# Shaping an antibody against a HigA antidote protein

The target was a bacterial addiction module antidote protein of the HigA family.

Target sequence: MTMRMLNPPHPGDFIRTEIIDAHGLTVTAAAQTLGVSRPALSSLLNGKASLSGDMALRLEKAFGVDMETLMRMQSSYDIAQARQRERTIRVRRYQPAPVRA

Starting antibody Fv, numbered sequentially along each chain: VH: QVQLVQSGAEVKKPGSSVKVSCKASGYDETLSQVHWVRQAPGQGLEWMGIIYISDGQTYYNQRFKGRVTITADESTSTAYMELSSLRSEDTAVYYCARYDHGPSAFDYWGQGTLVTVSS VL: DIVMTQTPLSLSVTPGQPASISCRSSQSLLYFNIINMLHWYLQKPGQSPQLLIYKASNRYSGVPDRFSGSGSGTDFTLKISRVEAEDVGVYYCMQNGYIPTTFGQGTKLEIK

Predicted starting complex, target first:
């Protein structure tokens, strides 16, 4: 049994519940605080867009959340999504040619 | 509003197989991943496995030792669970459940399918 | 496999009184030391399970505010501030941080 999580949360899920809702902010107010458009923030919060380094830094500056942790969440999400496509990505292991006698 | 509708109850003999279907209806989003969970009479819940609909990737609880096969048909938004080499202890209600990324949990469950295994 | 241990396994509660259910996991369910991959379900008699609380403390849509979840890591609690007749059923905690997904044994809530 591996300890790998099959469905790690999207960082947008964490940001919505533990940052924005926790501070009682609307999405509009949070977008203003972060200096981004409301649609850009909404896409992130709904898991439709990836967390960028710029957005992670804005969240750190505005709310004190560690941007490295947020970016690692995005990486874990991306890895899990790629694994869900494993069967459709058909790539064979590279095998070097045998040494000639 | 999402509904997961499962196939009807089944009575099976030991050693045979059963295949339960689970069809999503009532909303525009495609069914992305389906989990199967069973519950023996008077007992708790036991996770059986998962399928990712778009590519058919599966993961199974090893307690079933290859007796479970989960498949899906993306065009009909239907998932299937087949359990082979049935034993009396496989008598249970079998549920399908939808995973949703928002709660990161199962938000909708099928109505359950009773499978009775008796000689 | 992660073992989920619920206590008590059975509760009998006078209507209007509080109830509390404990769930303990054999390993920490904290993802990135922030997100608890622990959820609570209610299975009413003759029904499928329904989601009550997700990620330890968040009420699912439509769940009354008399339900609350708390705890972190390995120790979690579901509380009902005032039990009503409609709360009867079996409560399960579930973890999906590790494969396989596992459930607690269930806690049966009855009205006395």
């Amino acid at each position: 049994m591996t300890m790998r999580m099959l469905n790690p949360p999207h960082p947008g899920d964490f940001i919505r519940t533990e940052i924005i809702d926790a501070h009682g902010l609307t999405v509009t107010a949070a977008a203003q605080t972060l200096g981004v458009s409301r649609p850009a923030l909404s896409s992130l919060l709904n898991g439709k867009a990836s967390l960028s380094g710029d957005m992670a830094l804005r969240l750190e500056k505005a709310f004190g959340v560690d941007m490295e942790t947020l970016m690692r969440m995005q990486s874990s999400y991306d890895i899990a999504q790629a694994r869900q496509r494993e069967r459709t990505i058909r790539v064979r292991r590279y095998q070097p040619a045998p040494v000639r006698a | 509003q999402v509904q997961l509708v499962q196939s009807g109850a089944e009575v099976k003999k030991p050693g045979s197989s059963v295949k339960v279907s689970c069809k999503a209806s009532g909303y525009d989003e495609t069914l992305s991943q389906v989990h199967w969970v069973r519950q023996a009479p008077g007992q708790g819940l036991e996770w059986m496995g998962i399928i990712y609909i778009s590519d058919g990737q599966t993961y199974y609880n090893q307690r079933f030792k290859g007796r479970v096969t989960i498949t899906a048909d993306e065009s009909t938004s239907t998932a299937y669970m087949e359990l082979s080499s049935l034993r009396s202890e496989d008598t249970a209600v079998y549920y399908c459940a939808r995973y949703d990324h928002g709660p990161s949990a199962f938000d909708y469950w099928g109505q359950g399918t009773l499978v009775t295994v008796s000689s | 496999d992660i073992v989920m241990t619920q206590t008590p396994l059975s509760l009998s509660v006078t209507p209007g009184q509080p109830a509390s259910i404990s769930c303990r996991s054999s390993q920490s369910l904290l993802y990135f030391n922030i997100i608890n991959m622990l959820h609570w379900y209610l299975q009413k008699p003759g029904q499928s399970p329904q989601l009550l609380i997700y990620k330890a403390s968040n009420r699912y849509s439509g769940v009354p505010d008399r339900f609350s979840g708390s705890g972190s890591g390995t120790d979690f609690t579901l509380k009902i501030s005032r039990v009503e007749a409609e709360d009867v059923g079996v409560y399960y905690c579930m973890q999906n941080g590790y494969i396989p997904t596992t459930f607690g044994q269930g806690t049966k809530l009855e009205i006395k």

All structures and binding effects described here are model predictions, not experimental findings.

## Two loops against the target's later helices

The variant bearing light Phe32Tyr was predicted to stick to the target less well than the starting design, which remained the running best. Phenylalanine had rested against target Arg72, Met73 and Ser76. The added hydroxyl may have been awkward to bury there, but the variant could not be placed reliably enough to tell.

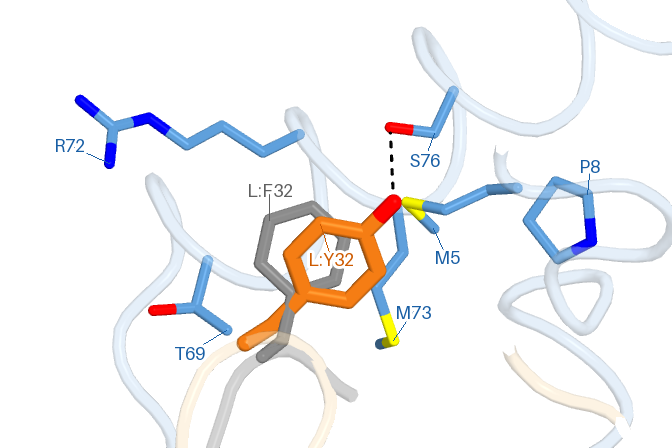
Light Phe32Tyr, with the old side chain gray, the new one orange, and target residues including Arg72, Met73 and Ser76 blue. Dashes in these pictures mark polar contacts in a single prediction; the text counts only contacts that most of the models share.

Predicted engagement of the target by the heavy Asp55Ser variant intensified greatly. Aspartate had hydrogen-bonded to the backbone of target Arg85 and touched Thr88. Serine bonded to the backbone of target Gln84 instead, and heavy Tyr59 gained a bond to that of target Arg83. A small, neutral hydroxyl probably suited this stretch better than a charge. This became the running best.

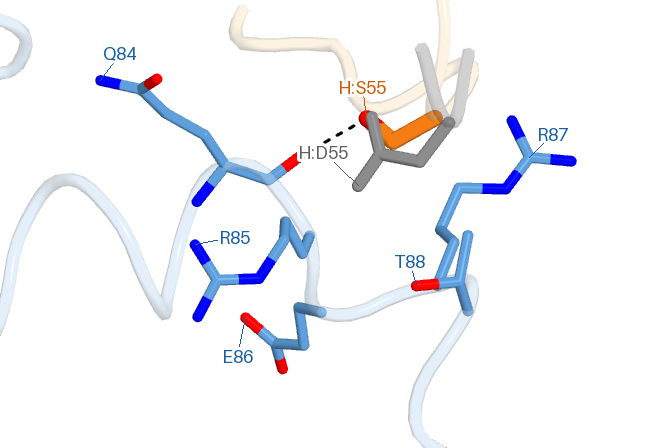
Heavy Asp55Ser beside target Gln84, Arg85 and Thr88.

After heavy Gln57Lys, light Phe32Leu and light Tyr98Glu, modelled binding improved. Light position 98 traded packing against target Met3 for a salt bridge with Arg4, while light Leu32 still met target Arg72 and Met73. Heavy Lys57 only grazed target Gln84, where glutamine had packed, and heavy Tyr59 lost its new bond. The charge pair may have helped, though no mutation was tested alone. All three were carried forward.

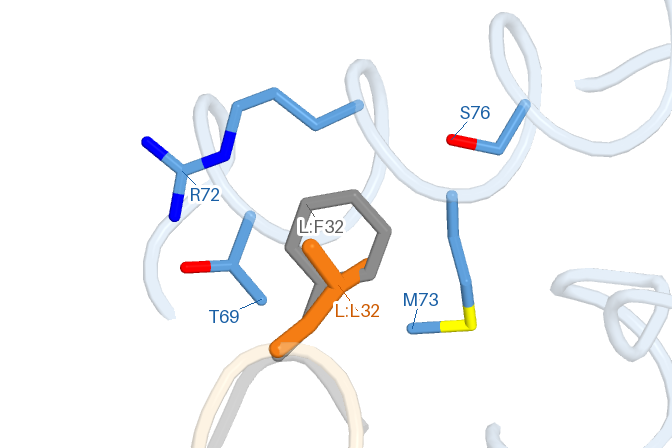
Light Phe32Leu beside target Arg72, Met73 and Ser76.

## Heavy CDR-H3 and the target's N-terminal region

With heavy Gly102Tyr, predicted binding suffered. Glycine had only brushed target Asp13, whereas tyrosine lay against Arg16 and Thr17, and heavy His101 gained a hydrogen bond to target Asp13. These added contacts did not explain the decline; perhaps the loop needed glycine's flexibility. Glycine stayed.

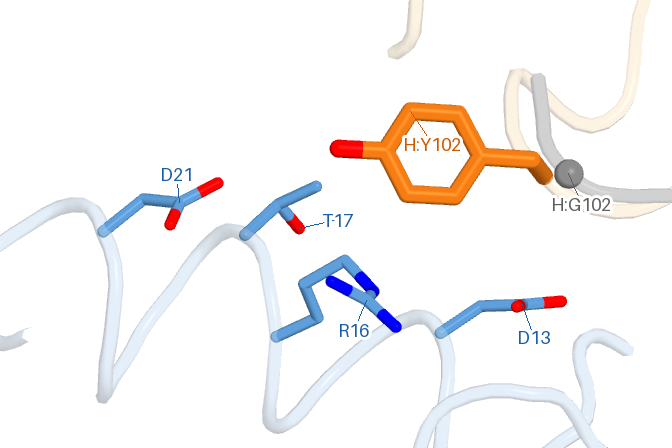
Heavy Gly102Tyr near target Asp13, Arg16 and Thr17.

The variant bearing heavy Tyr52Asp, light Tyr31Pro and light Ile99Glu was predicted to hold the target far more weakly than the running best, and was dropped. Heavy Tyr52 had hydrogen-bonded to target Asn7 and the Leu6 backbone. Light Tyr31 had covered target Met5 and Pro9 and bonded to Ser76, and light Ile99 had leaned on target Leu6. No dependable arrangement emerged, plausibly because two acids and a proline could not replace so much packing surface.

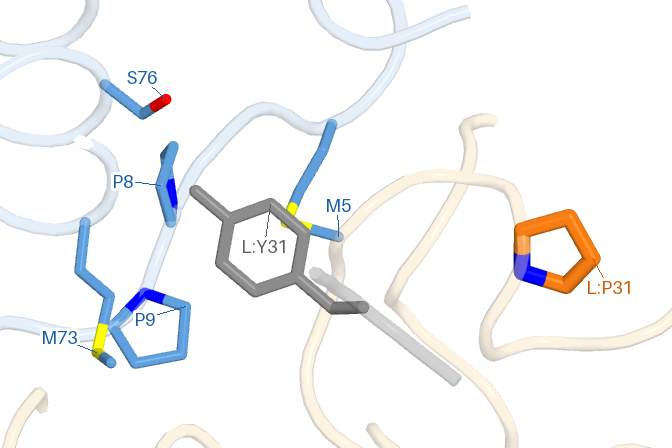
Light Tyr31Pro, laid onto the earlier design's pose, near target Met5, Pro9 and Ser76.

Computed engagement waned sharply with heavy Ser104His, light Ile35Glu and light Lys55Met, so none was kept. Histidine reached further than serine, meeting target Pro9 and bonding to Asp13, while light position 55 stayed peripheral. Light Ile35 had touched target Pro9, Phe14 and Met73, but glutamate retained only Phe14. Burying a charge in that greasy patch was one likely cost.

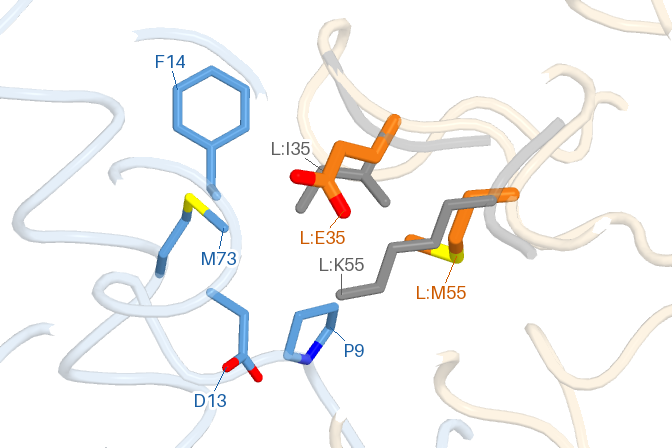
Light Ile35Glu and Lys55Met with target Pro9, Asp13, Phe14 and Met73.

After heavy Pro103Arg, expected binding was reduced. Neither residue made steady contact with the target, yet heavy Tyr99 lost its hydrogen bond to the target Asn7 backbone, and light Met37 came away from target Pro9. Proline, which was retained, may have helped indirectly by stiffening the loop.

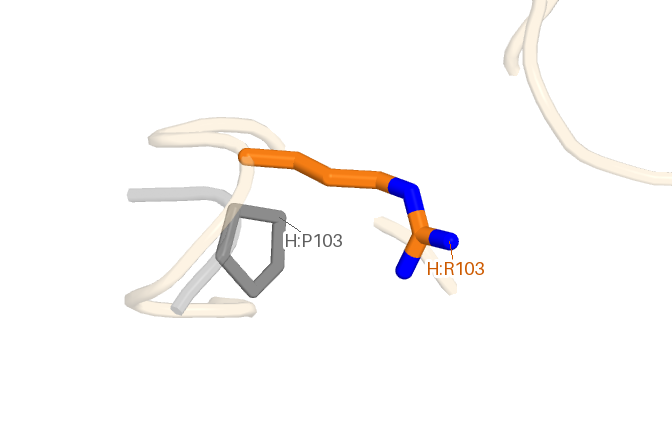
Heavy Pro103Arg, with no target residue close enough to be drawn.

For heavy Lys57Thr, heavy Gly102Ala and light Asn96Arg together, binding suffered in the model. Threonine gained a hydrogen bond to the target Gln84 backbone, alanine skimmed target Asp13 as glycine had, and arginine made only glancing contact with target Met5 and Asn7. Nothing in the contacts accounted for the loss, and the running best stood.

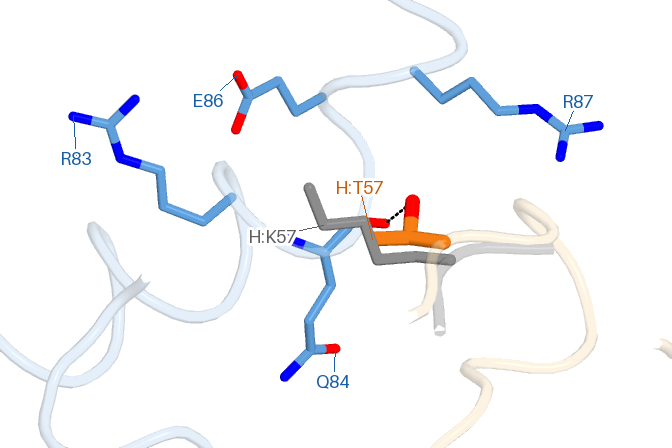
Heavy Lys57Thr near target Gln84, Glu86 and Arg87.

## Around target Met5, Pro9 and Phe14

The variant bearing light Met37Phe was predicted to stick far worse than the running best, and was set aside. Like methionine, the ring lay against target Met5 and Pro9. However, heavy Tyr99 lost its bond to the target Asn7 backbone, and light Ile35 lost touch with target Met73. A rigid ring may have displaced its neighbours where a flexible chain had fitted.

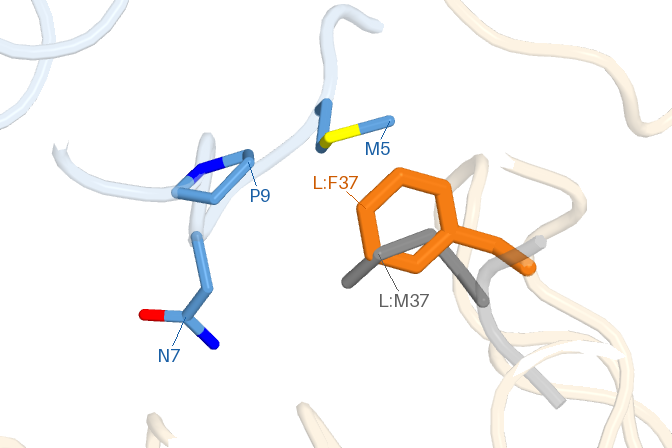
Light Met37Phe with target Met5, Asn7 and Pro9.

Modelled engagement by the heavy Ser104Trp variant fell steeply, so serine stayed. It had sat just within reach of target Pro9. The tryptophan variant yielded no trustworthy complex, leaving crowding by the large indole as a reasonable guess.

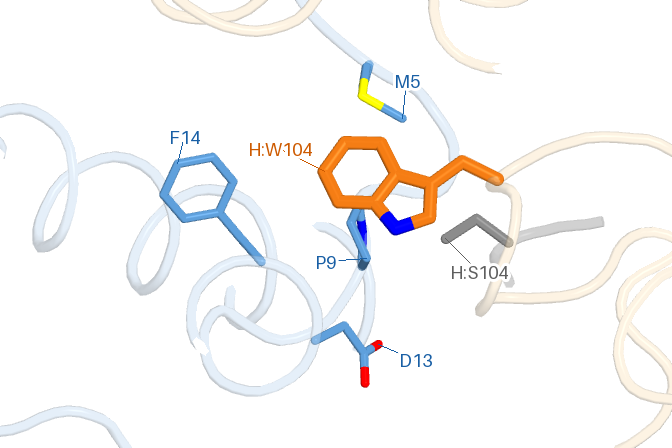
Heavy Ser104Trp near target Pro9, Asp13 and Phe14.

After light Ile34Leu, predicted binding was essentially unchanged. Leucine kept isoleucine's contacts with target Phe14 and Thr69 but gave up Met73, suggesting some tolerance for a differently shaped hydrophobe of equal size. The running best kept isoleucine.

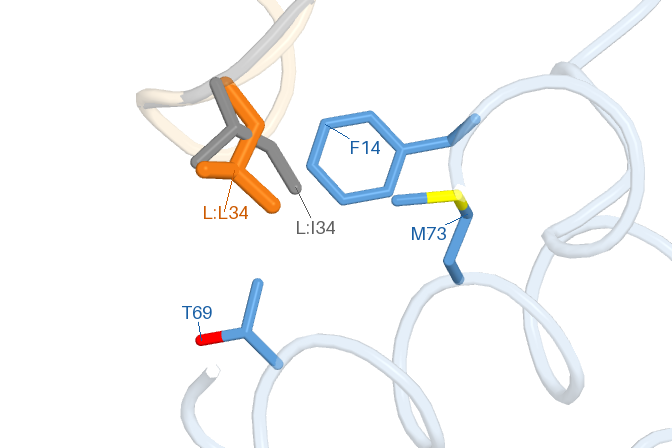
Light Ile34Leu with target Phe14, Thr69 and Met73.

With heavy Lys57Trp, light Met37Thr and light Glu98Tyr, computed binding suffered badly, and all three were discarded. The mutations removed the salt bridge to target Arg4, shortened the side chain that had covered target Met5 and Pro9, and added bulk near target Gln84. Any could have mattered, and the variant's placement was too uncertain to reveal new contacts.

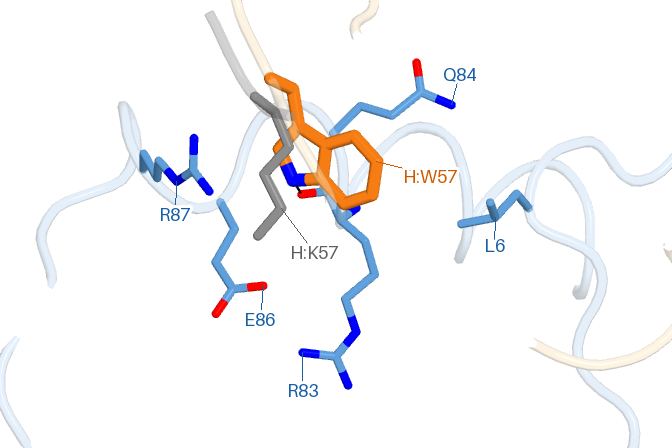
Heavy Lys57Trp near target Gln84, Glu86 and Arg87.

## From target Asn7 to Glu18

The variant bearing heavy Tyr99Leu, His101Pro and Gly102Leu was expected to grip less well than the running best, and was not kept. Heavy Leu99 still touched target Asn7 but lacked a hydroxyl to bond with its backbone, and heavy Tyr52 also lost its bond to that residue. Heavy Pro101 stayed marginal, while heavy Leu102 reached target Asp13 and Asn46, and heavy Ser104 bonded to the target Asn7 backbone. These gains apparently could not offset the lost bonds or a stiffer loop.

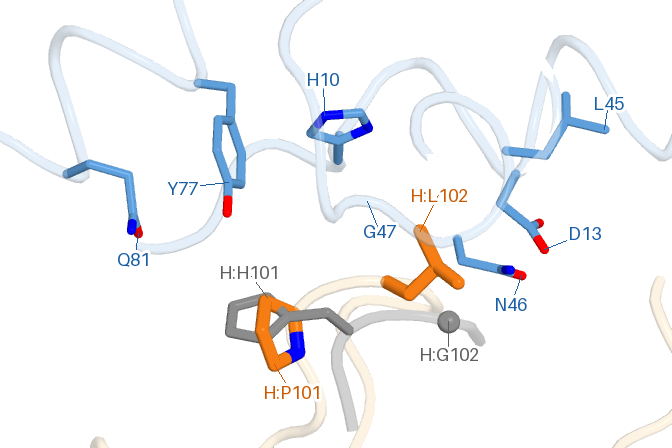
Heavy Gly102Leu and His101Pro near target His10, Asp13 and Asn46.

Predicted engagement intensified with heavy Val34Ile, light Ile35Leu and light Gly97Phe. Light Phe97 settled against target Met5, which glycine had hardly reached. Light Leu35 kept target Pro9 and Phe14 while exchanging Met73 for Glu18, and heavy position 34 made no lasting contact either way. Light Lys55 and Asn58 gained hydrogen bonds to target Thr17 and Glu18, respectively, although heavy Tyr99 lost its backbone bond and light Leu32 left target Arg72. Broader light-chain coverage may explain the gain, but the credit belonged to the set, which became the running best.

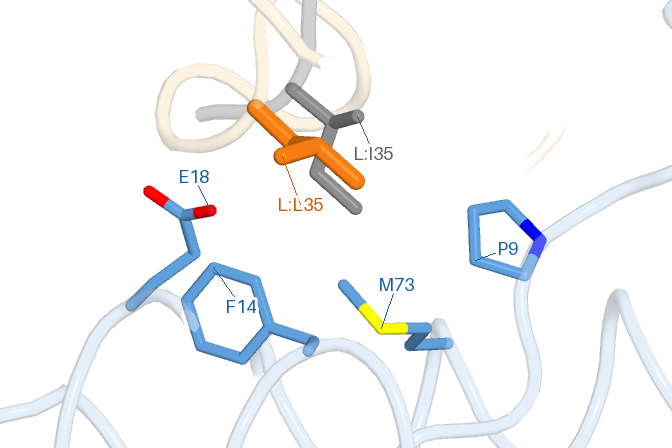
Light Ile35Leu with target Pro9, Phe14, Glu18 and Met73.

After heavy His101Leu, heavy Gly102Tyr and light Ile34Val, modelled binding was reduced, and the running best held. Heavy position 101 swapped a hydrogen bond to target Asp13 for packing against His10, and the tyrosine scarcely reached Asp13. The shorter valine lost target Met73, as did light Tyr31. Heavy Ser104 and light Lys55 picked up polar contacts with target Asp13, seemingly too little to compensate.

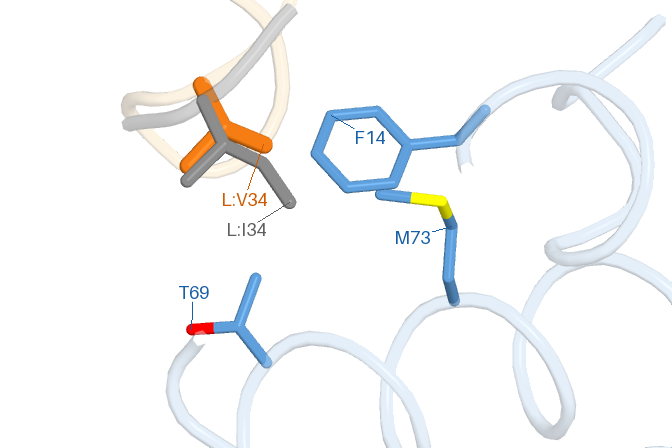
Light Ile34Val with target Phe14, Thr69 and Met73.

With heavy Ile50Lys, heavy Tyr99Ser and light Lys55Ser, predicted binding suffered severely, and the variant was rejected. Heavy Lys50 bonded to target Asn7 where isoleucine had rested on Leu6. Heavy Ser99 lost contact with target Asn7, and light Ser55 lacked lysine's bond to target Thr17. The antibody shifted, forming some new contacts, but heavy Gln33 and Tyr52 both lost their bonds to target Asn7. Dismantling that network probably contributed.

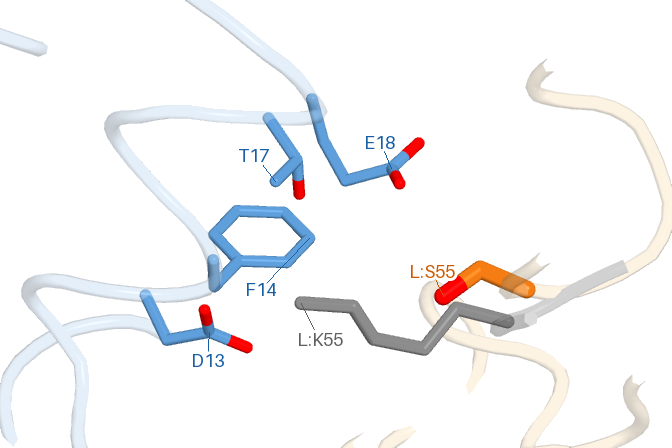
Light Lys55Ser near target Asp13, Thr17 and Glu18.

## The whole interface

The best design combined heavy Val34Ile, Asp55Ser and Gln57Lys with light Phe32Leu, Ile35Leu, Gly97Phe and Tyr98Glu. It was predicted to bind far better than the start, with moderate confidence in the modelled interface.

Final sequence: VH: QVQLVQSGAEVKKPGSSVKVSCKASGYDETLSQIHWVRQAPGQGLEWMGIIYISSGKTYYNQRFKGRVTITADESTSTAYMELSSLRSEDTAVYYCARYDHGPSAFDYWGQGTLVTVSS VL: DIVMTQTPLSLSVTPGQPASISCRSSQSLLYLNILNMLHWYLQKPGQSPQLLIYKASNRYSGVPDRFSGSGSGTDFTLKISRVEAEDVGVYYCMQNFEIPTTFGQGTKLEIK

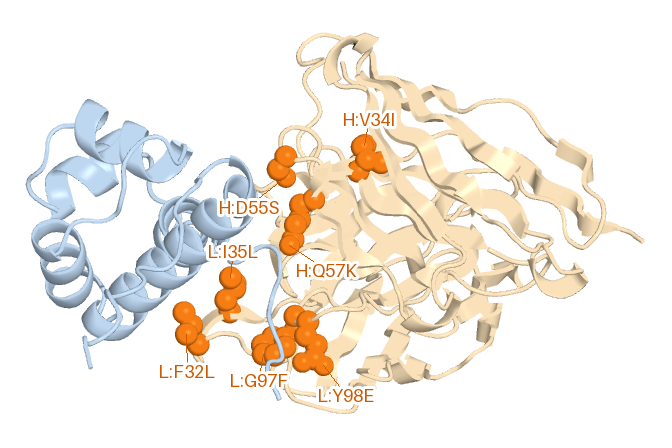
The final complex, with the target pale blue, the binder pale orange, and side chains that differ from the start as orange spheres.

The predictions favored a hydrophobic light-chain surface over target Met5, Pro9, Phe14 and Met73: aromatic rings at light positions 31 and 97, leucine or isoleucine at 32, 34 and 35, and flexible methionine at 37. Heavy Ile50, heavy Tyr59 and light Ile99 covered target Leu6, while target Asn7 took hydrogen bonds from heavy Gln33 and Tyr52 and packing from heavy Tyr99.

At the edges, they favored polar partners. A small, neutral serine at heavy 55 was the one gain traced to a single mutation, and heavy His101, light Lys55 and light Asn58 bonded to target Asp13, Thr17 and Glu18. The case for light Glu98 was less clear, since its salt bridge was not among the final contacts.

The models argued against tyrosine at light 32, phenylalanine at light 37, and bulky replacements for heavy Gly102, Pro103 or Ser104. Combined mutations also cautioned against putting charges on the hydrophobic patches or removing the tyrosines around target Asn7, even when new contacts appeared in exchange.